# Tuning a minibinder against a bacterial cofactor biosynthesis domain

The binder covers a mixed surface of strands, helices and loops on its target, a bacterial dinitrogenase iron-molybdenum cofactor biosynthesis domain-containing protein.

The target sequence is: MSARESSLDAQVDPRFGRCRYFILADPENMSFEAYPNPAADAAGGAGIKAAQFVVSKEAGAVIAGEVGPHALQALEAGKVKVYTVASGTVREVLNNYKSGKL

The starting minibinder, 75 residues long, is: SKKRIMLPVDKPGPFFKLRDGILLYQFDPKSGSVQIGRLADPNDETKYEMKNYPPSSPKYEEAMKIYREAVAAAQ

A model of the two together, with the target as the first chain:
Amino acid sequence: MSARESSLDAQVDPRFGRCRYFILADPENMSFEAYPNPAADAAGGAGIKAAQFVVSKEAGAVIAGEVGPHALQALEAGKVKVYTVASGTVREVLNNYKSGKL
Amino acid sequence: SKKRIMLPVDKPGPFFKLRDGILLYQFDPKSGSVQIGRLADPNDETKYEMKNYPPSSPKYEEAMKIYREAVAAAQ
């Protein structure tokens, strides 16, 4: 494992509900926190459980590739905007978000 | 009003542990940023929180001081 690598160089996982981790990032200064996704191994309802986790962390938006309709409803109820992006590094996606390209 | 963005990943990225298992440190040469982290669960080193401090951060000099001290101590 190289000491030179960053979490911002991680690839965005197209899965929302079953991803292994979430990165919670501040696009202004590029600071971030990484959390295990508590829904990754859920027997059912992973999308809703992941959405509830995201709301509990007070995120203003999610940028993900595959967000199911029940997860989308939960995110919208929690006032979380959803942007659909299937690929790219966290850094690339955050930069596009900041520049209005999403 | 909420400004932070949540992004799903399969791996949060590889990290280099520089001190006694509590803090993770990494320098990102592409942005010039320093990353300082802690375990999210003290009993599971695969579960951690990282904060990234770019040069534009008001906390950058403090974060860089912590990073430089950790690297020096590891040598």

All structures and binding effects here are computed, not measured. Each round mutates the parent, meaning the best binder so far.

## The first strand and its approach

Round 1 brings I5V, P14N and T46S, and here's the deal: the variant is predicted to bind about as well as the parent. The binder's V5 keeps the backbone hydrogen bond to target A25 and the packing against target P27, I63, L94 and Y97, adding A61. Binder N14 only grazes target E5, where proline packed, and S46 loses a backbone hydrogen bond to target Y21. The parent stays.

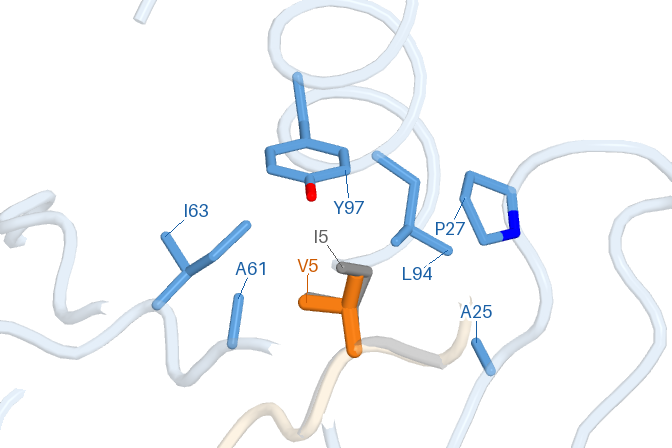
I5V beside target A25, I63, L94 and Y97, with the old side chain gray, the new one orange and target residues blue. Here and below, any dashes link polar atoms that lie close in one sampled model; the text goes by what most predictions agree on, which may be fewer bonds.

In round 2, the K2E, M6W and F15M variant is predicted to perform on par with the parent. Tryptophan retains methionine's packing against target F22, L24, V54 and K57 and reaches further, to Y35 and F53 among others. However, binder position 2 leaves target E58, A59 and G60, and M15 finds no lasting partner. Gains and losses may cancel, and nothing is kept.

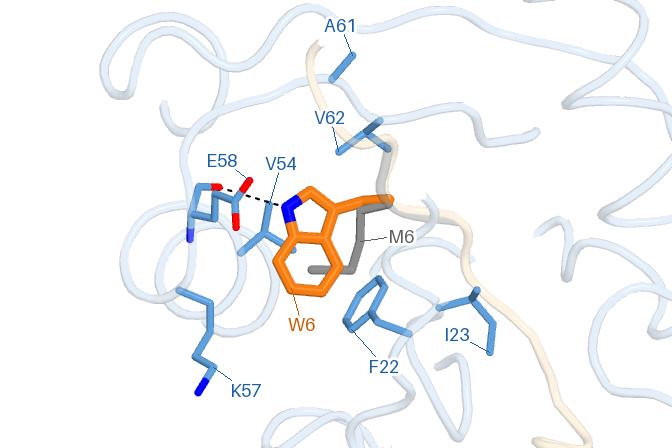
M6W among target F22, V54, K57, E58 and V62.

As for K2P, I5V and F15T in round 3, predicted binding improves. Binder position 2 moves from target E58, A59 and G60 to brush P27, E28 and Y97. Valine again adds target A61, and threonine gives up a faint touch on target M1. Proline may help by stiffening the approach to the strand, but no mutation is isolated. All three go forward.

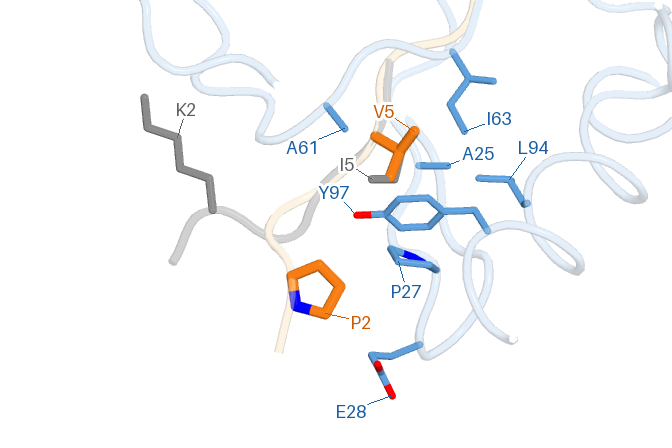
I5V and K2P with target P27, E28, A61, I63 and Y97.

## The central strand contacts and flanking loops

Following D10A, K30H and K51R in round 4, predicted binding is reduced. Alanine removes a like-charge encounter with target D13, but also a salt bridge to target R15. Histidine hydrogen-bonds to target N29, while arginine loses lysine's packing against target E33. The binder shifts, and its fifth strand sheds contacts with target F32, A34 and Y35, so blame is hard to assign.

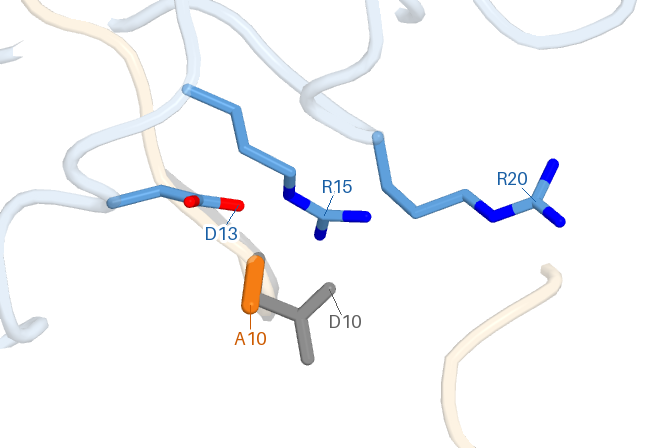
D10A near target D13, R15 and R20.

What R4K produces in round 5 is far weaker predicted binding. The parent's R4 lies against target L24, A25 and D26, forms a salt bridge with E33 and bonds through its backbone to G60. With lysine, the binder cannot be placed reliably. Charge alone is apparently insufficient; arginine's reach and flat guanidinium group probably matter.

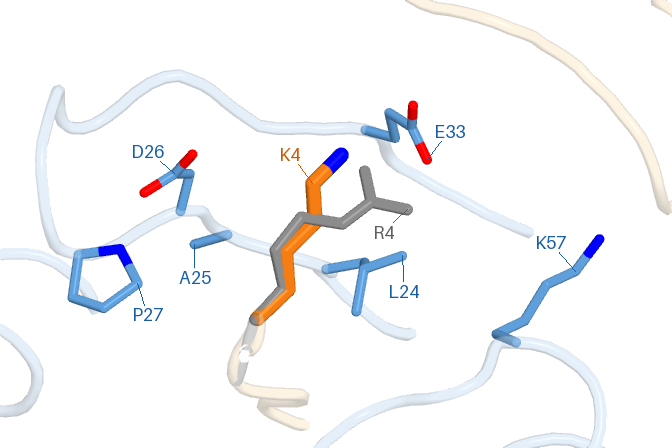
R4K with target L24, A25, D26 and E33.

The predicted affinity conferred by L7R and D10E in round 6 trails the parent's by a long way. Binder L7 normally sits against target I63, V90, V93 and L94, and the variant has no trustworthy pose. Burying a charge in that nonpolar patch is a likely cost, although the longer acid near target D13 and R15 could contribute.

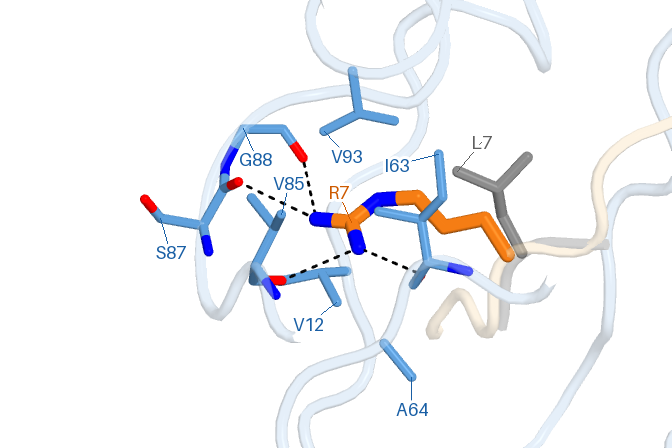
L7R among target V12, I63, A64 and V93.

Round 7 tries L7Y, K11L and N52K, and this variant is predicted to bind much worse. Again no dependable complex emerges. Tyrosine may be too bulky and polar for leucine's site. Still, the parent's K11 brushes target Y21, and its N52 packs and pairs backbones with target F32, so those mutations may share responsibility.

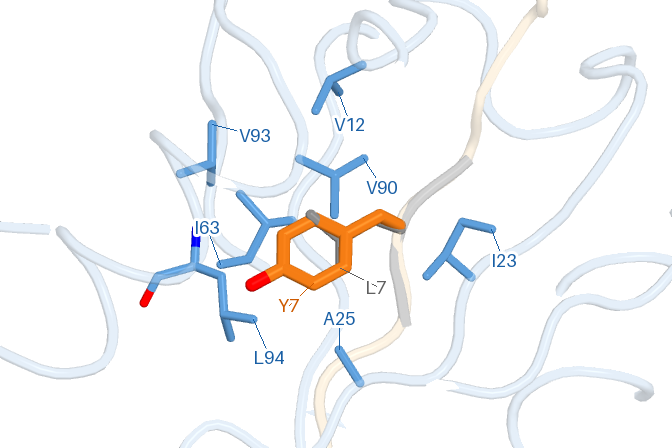
L7Y among target I23, I63, V90, V93 and L94.

In round 8, the K11R variant performs worse than the parent in the prediction. Arginine, like lysine, only skims target Y21, adding a light touch on A10. Elsewhere, binder M50 comes off target F32 and binder S56 loses its hydrogen bond to target N29. The local contacts do not explain the drop.

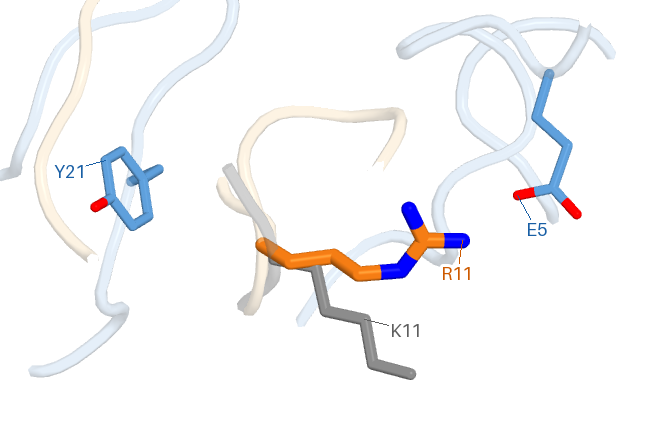
K11R near target E5 and Y21.

With K11I and N52F in round 9, modelled binding suffers. Isoleucine now packs against target Y21, but phenylalanine abandons asparagine's backbone pairing with target F32 for packing against target S6 and A10. The binder shifts, losing first-strand contacts with target V12 and R20 and the salt bridge to R15. The new packing seemingly fails to repay that disruption.

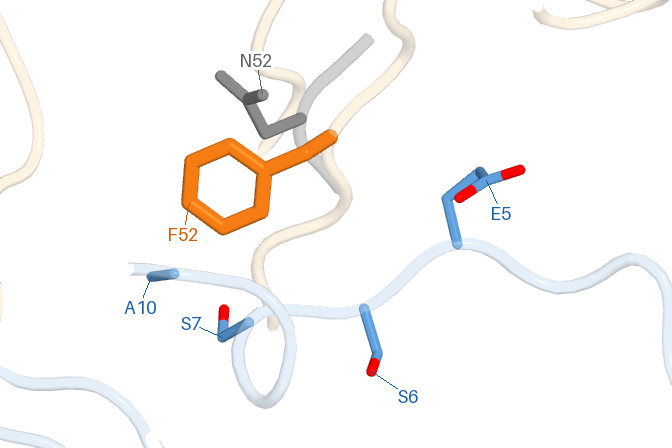
N52F with target E5, S6, S7 and A10, the old binder laid onto the new pose.

After K3P in round 10, computed binding is reduced. The parent's K3 rests against target G60, whereas the variant cannot be positioned with confidence. A second consecutive proline may overconstrain the loop leading into binder R4.

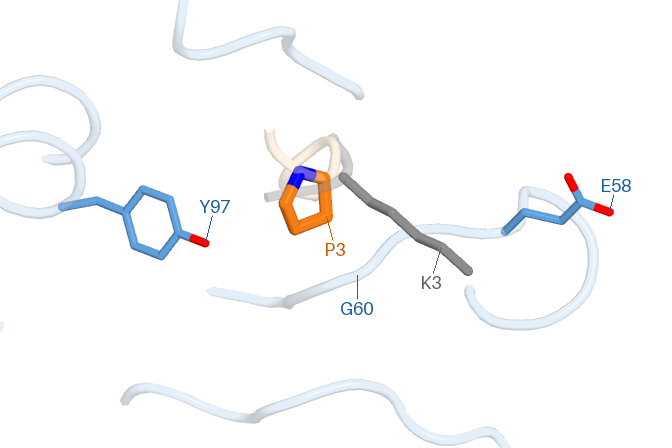
K3P near target E58, G60 and Y97.

## The outer loops and strands

Round 11's K30Q and Y48E produce weaker predicted binding. In the parent, K30 has no persistent partner and Y48 only grazes target Y21, A34, Y35 and P36. The variant's placement is uncertain, and these sparse contacts offer little explanation. The round 3 design remains the parent.

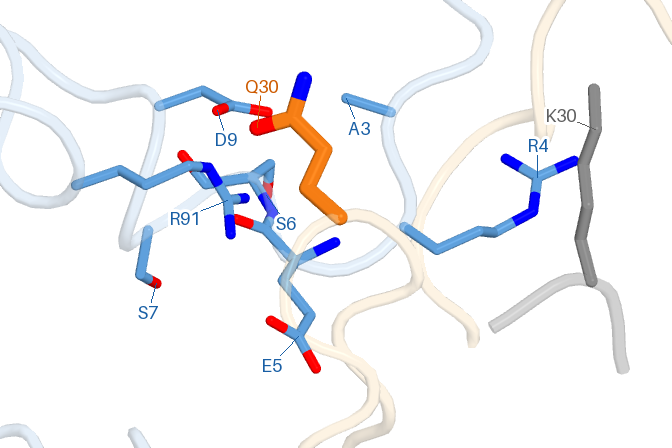
K30Q near target S6, D9 and R91, the variant laid onto the earlier design's pose.

The predicted affinity conferred by S31E and T46S in round 12 exceeds the parent's. Binder S31 had no stable contact, but glutamate forms a salt bridge with target R91, while S46 preserves the backbone hydrogen bond to target Y21. The new charge pair is the plausible cause, though it is not tested alone. Both mutations go forward.

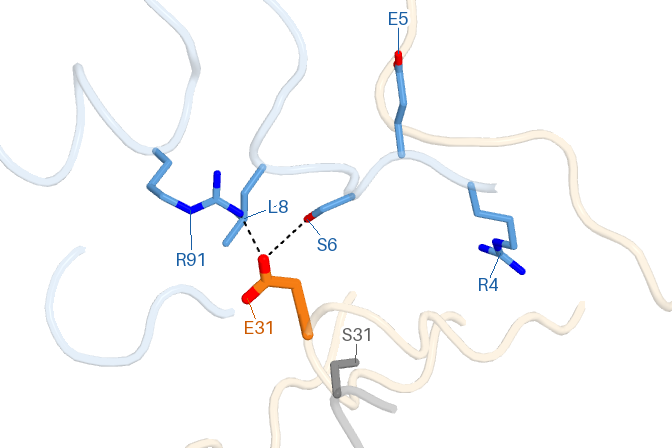
S31E with target S6, L8 and R91.

Round 13 introduces D10N and K51L, and the variant is expected to bind far worse. Asparagine relieves the repulsion from target D13 but reduces the salt bridge with target R15 to a hydrogen bond. Leucine still packs against target E33, without lysine's complementary charge. Either lost charge could matter, and the parent stays.

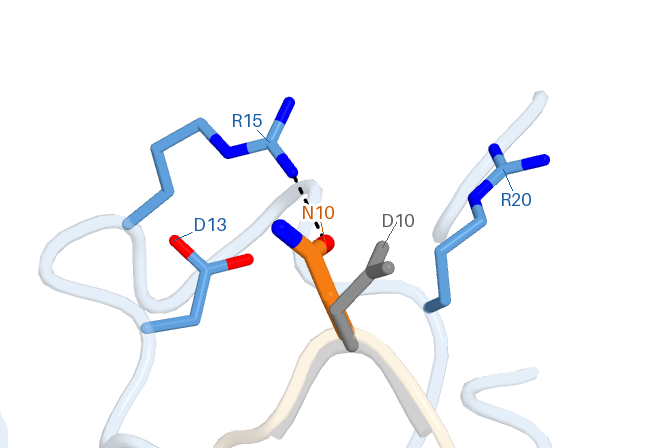
D10N near target D13, R15 and R20.

## Around the target's N-terminal end

In round 14, the Q26R variant is predicted to perform far better than the parent. Glutamine brushed target R4, and arginine merely brushes target S7, so its own contacts do not explain the gain. Nearby, binder K30 now packs against target S6, and binder E31 against target L8. Arginine may act indirectly by settling that loop. Q26R is kept.

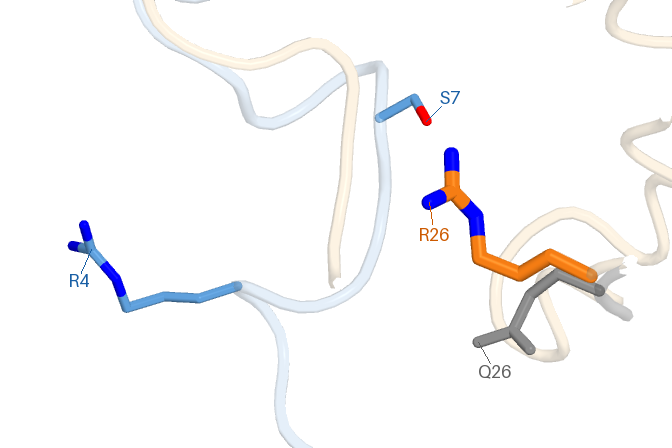
Q26R beside target R4 and S7.

On the matter of E31D and K47H in round 15, predicted binding suffers badly. The parent's E31 hydrogen-bonds to target S6, packs against L8 and pairs with R91. Aspartate, one methylene shorter, manages only a glancing contact with target R91. Histidine gains packing against target P36, while binder P12 leaves target I23 and A34. Lost reach is a reasonable reading, though the mutations are not separated. Neither is kept.

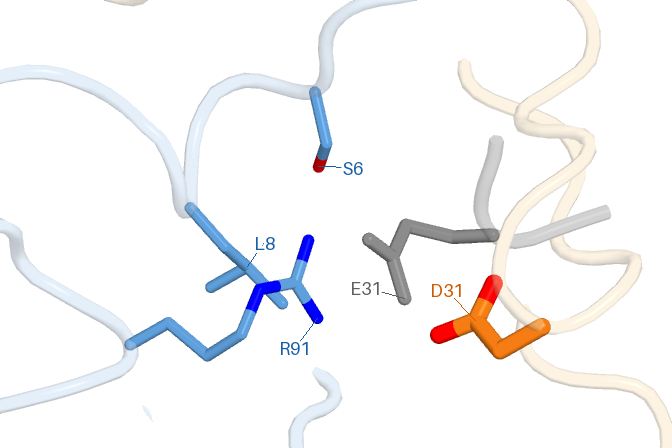
E31D with target S6, L8 and R91.

Following P14N, R38K and S56N in round 16, predicted binding is sharply reduced. Binder N14 trades proline's packing against target E5 for faint contacts, N56 loses serine's hydrogen bond to the backbone of target N29, and position 38 has no lasting contact either way. P14N also appeared in the neutral first round, on a different parent, so it cannot simply take the blame. The parent stays.

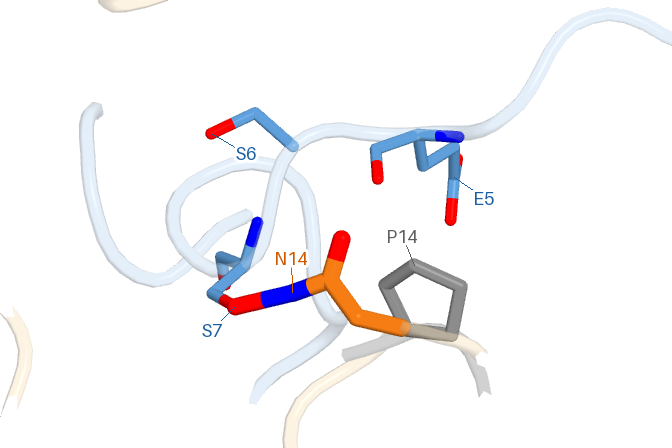
P14N near target E5, S6 and S7.

## The whole interface

The best design is the round 14 variant, carrying K2P, I5V, F15T, Q26R, S31E and T46S. It is predicted to bind far better than the start, with a confidently modelled interface.

Its sequence is: SPKRVMLPVDKPGPTFKLRDGILLYRFDPKEGSVQIGRLADPNDESKYEMKNYPPSSPKYEEAMKIYREAVAAAQ

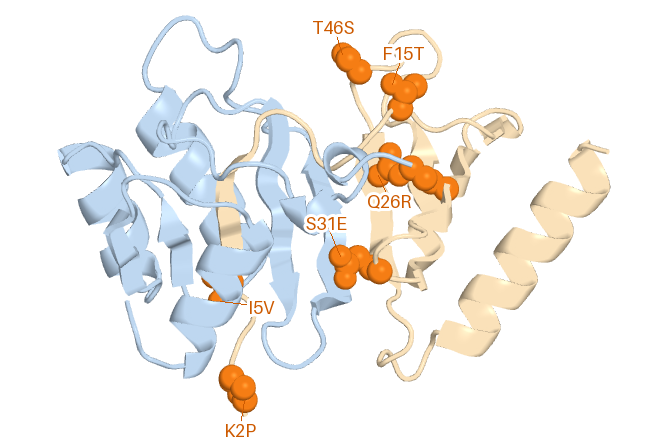
The final complex, with the target pale blue, the binder pale orange and side chains that differ from the start as orange spheres.

The predictions favor a nonpolar strand at binder positions 5 to 9, hydrogen-bonded to the target's backbone. Valine or isoleucine suits position 5, methionine or possibly tryptophan position 6, and leucine position 7, followed by proline and valine. Arginine is preferred at binder position 4, facing target E33, while binder M50 and N52 pair with target A34 and F32. At the rim, the predictions favor arginine at binder position 26 and a glutamate at 31, long enough to reach target R91.

They argue directly against R4K, K3P and K11R. With less certainty, because these mutations came in combinations, they also disfavor charged or bulky residues at binder position 7, shortening the binder's E31, and replacing its D10, K51 or N52.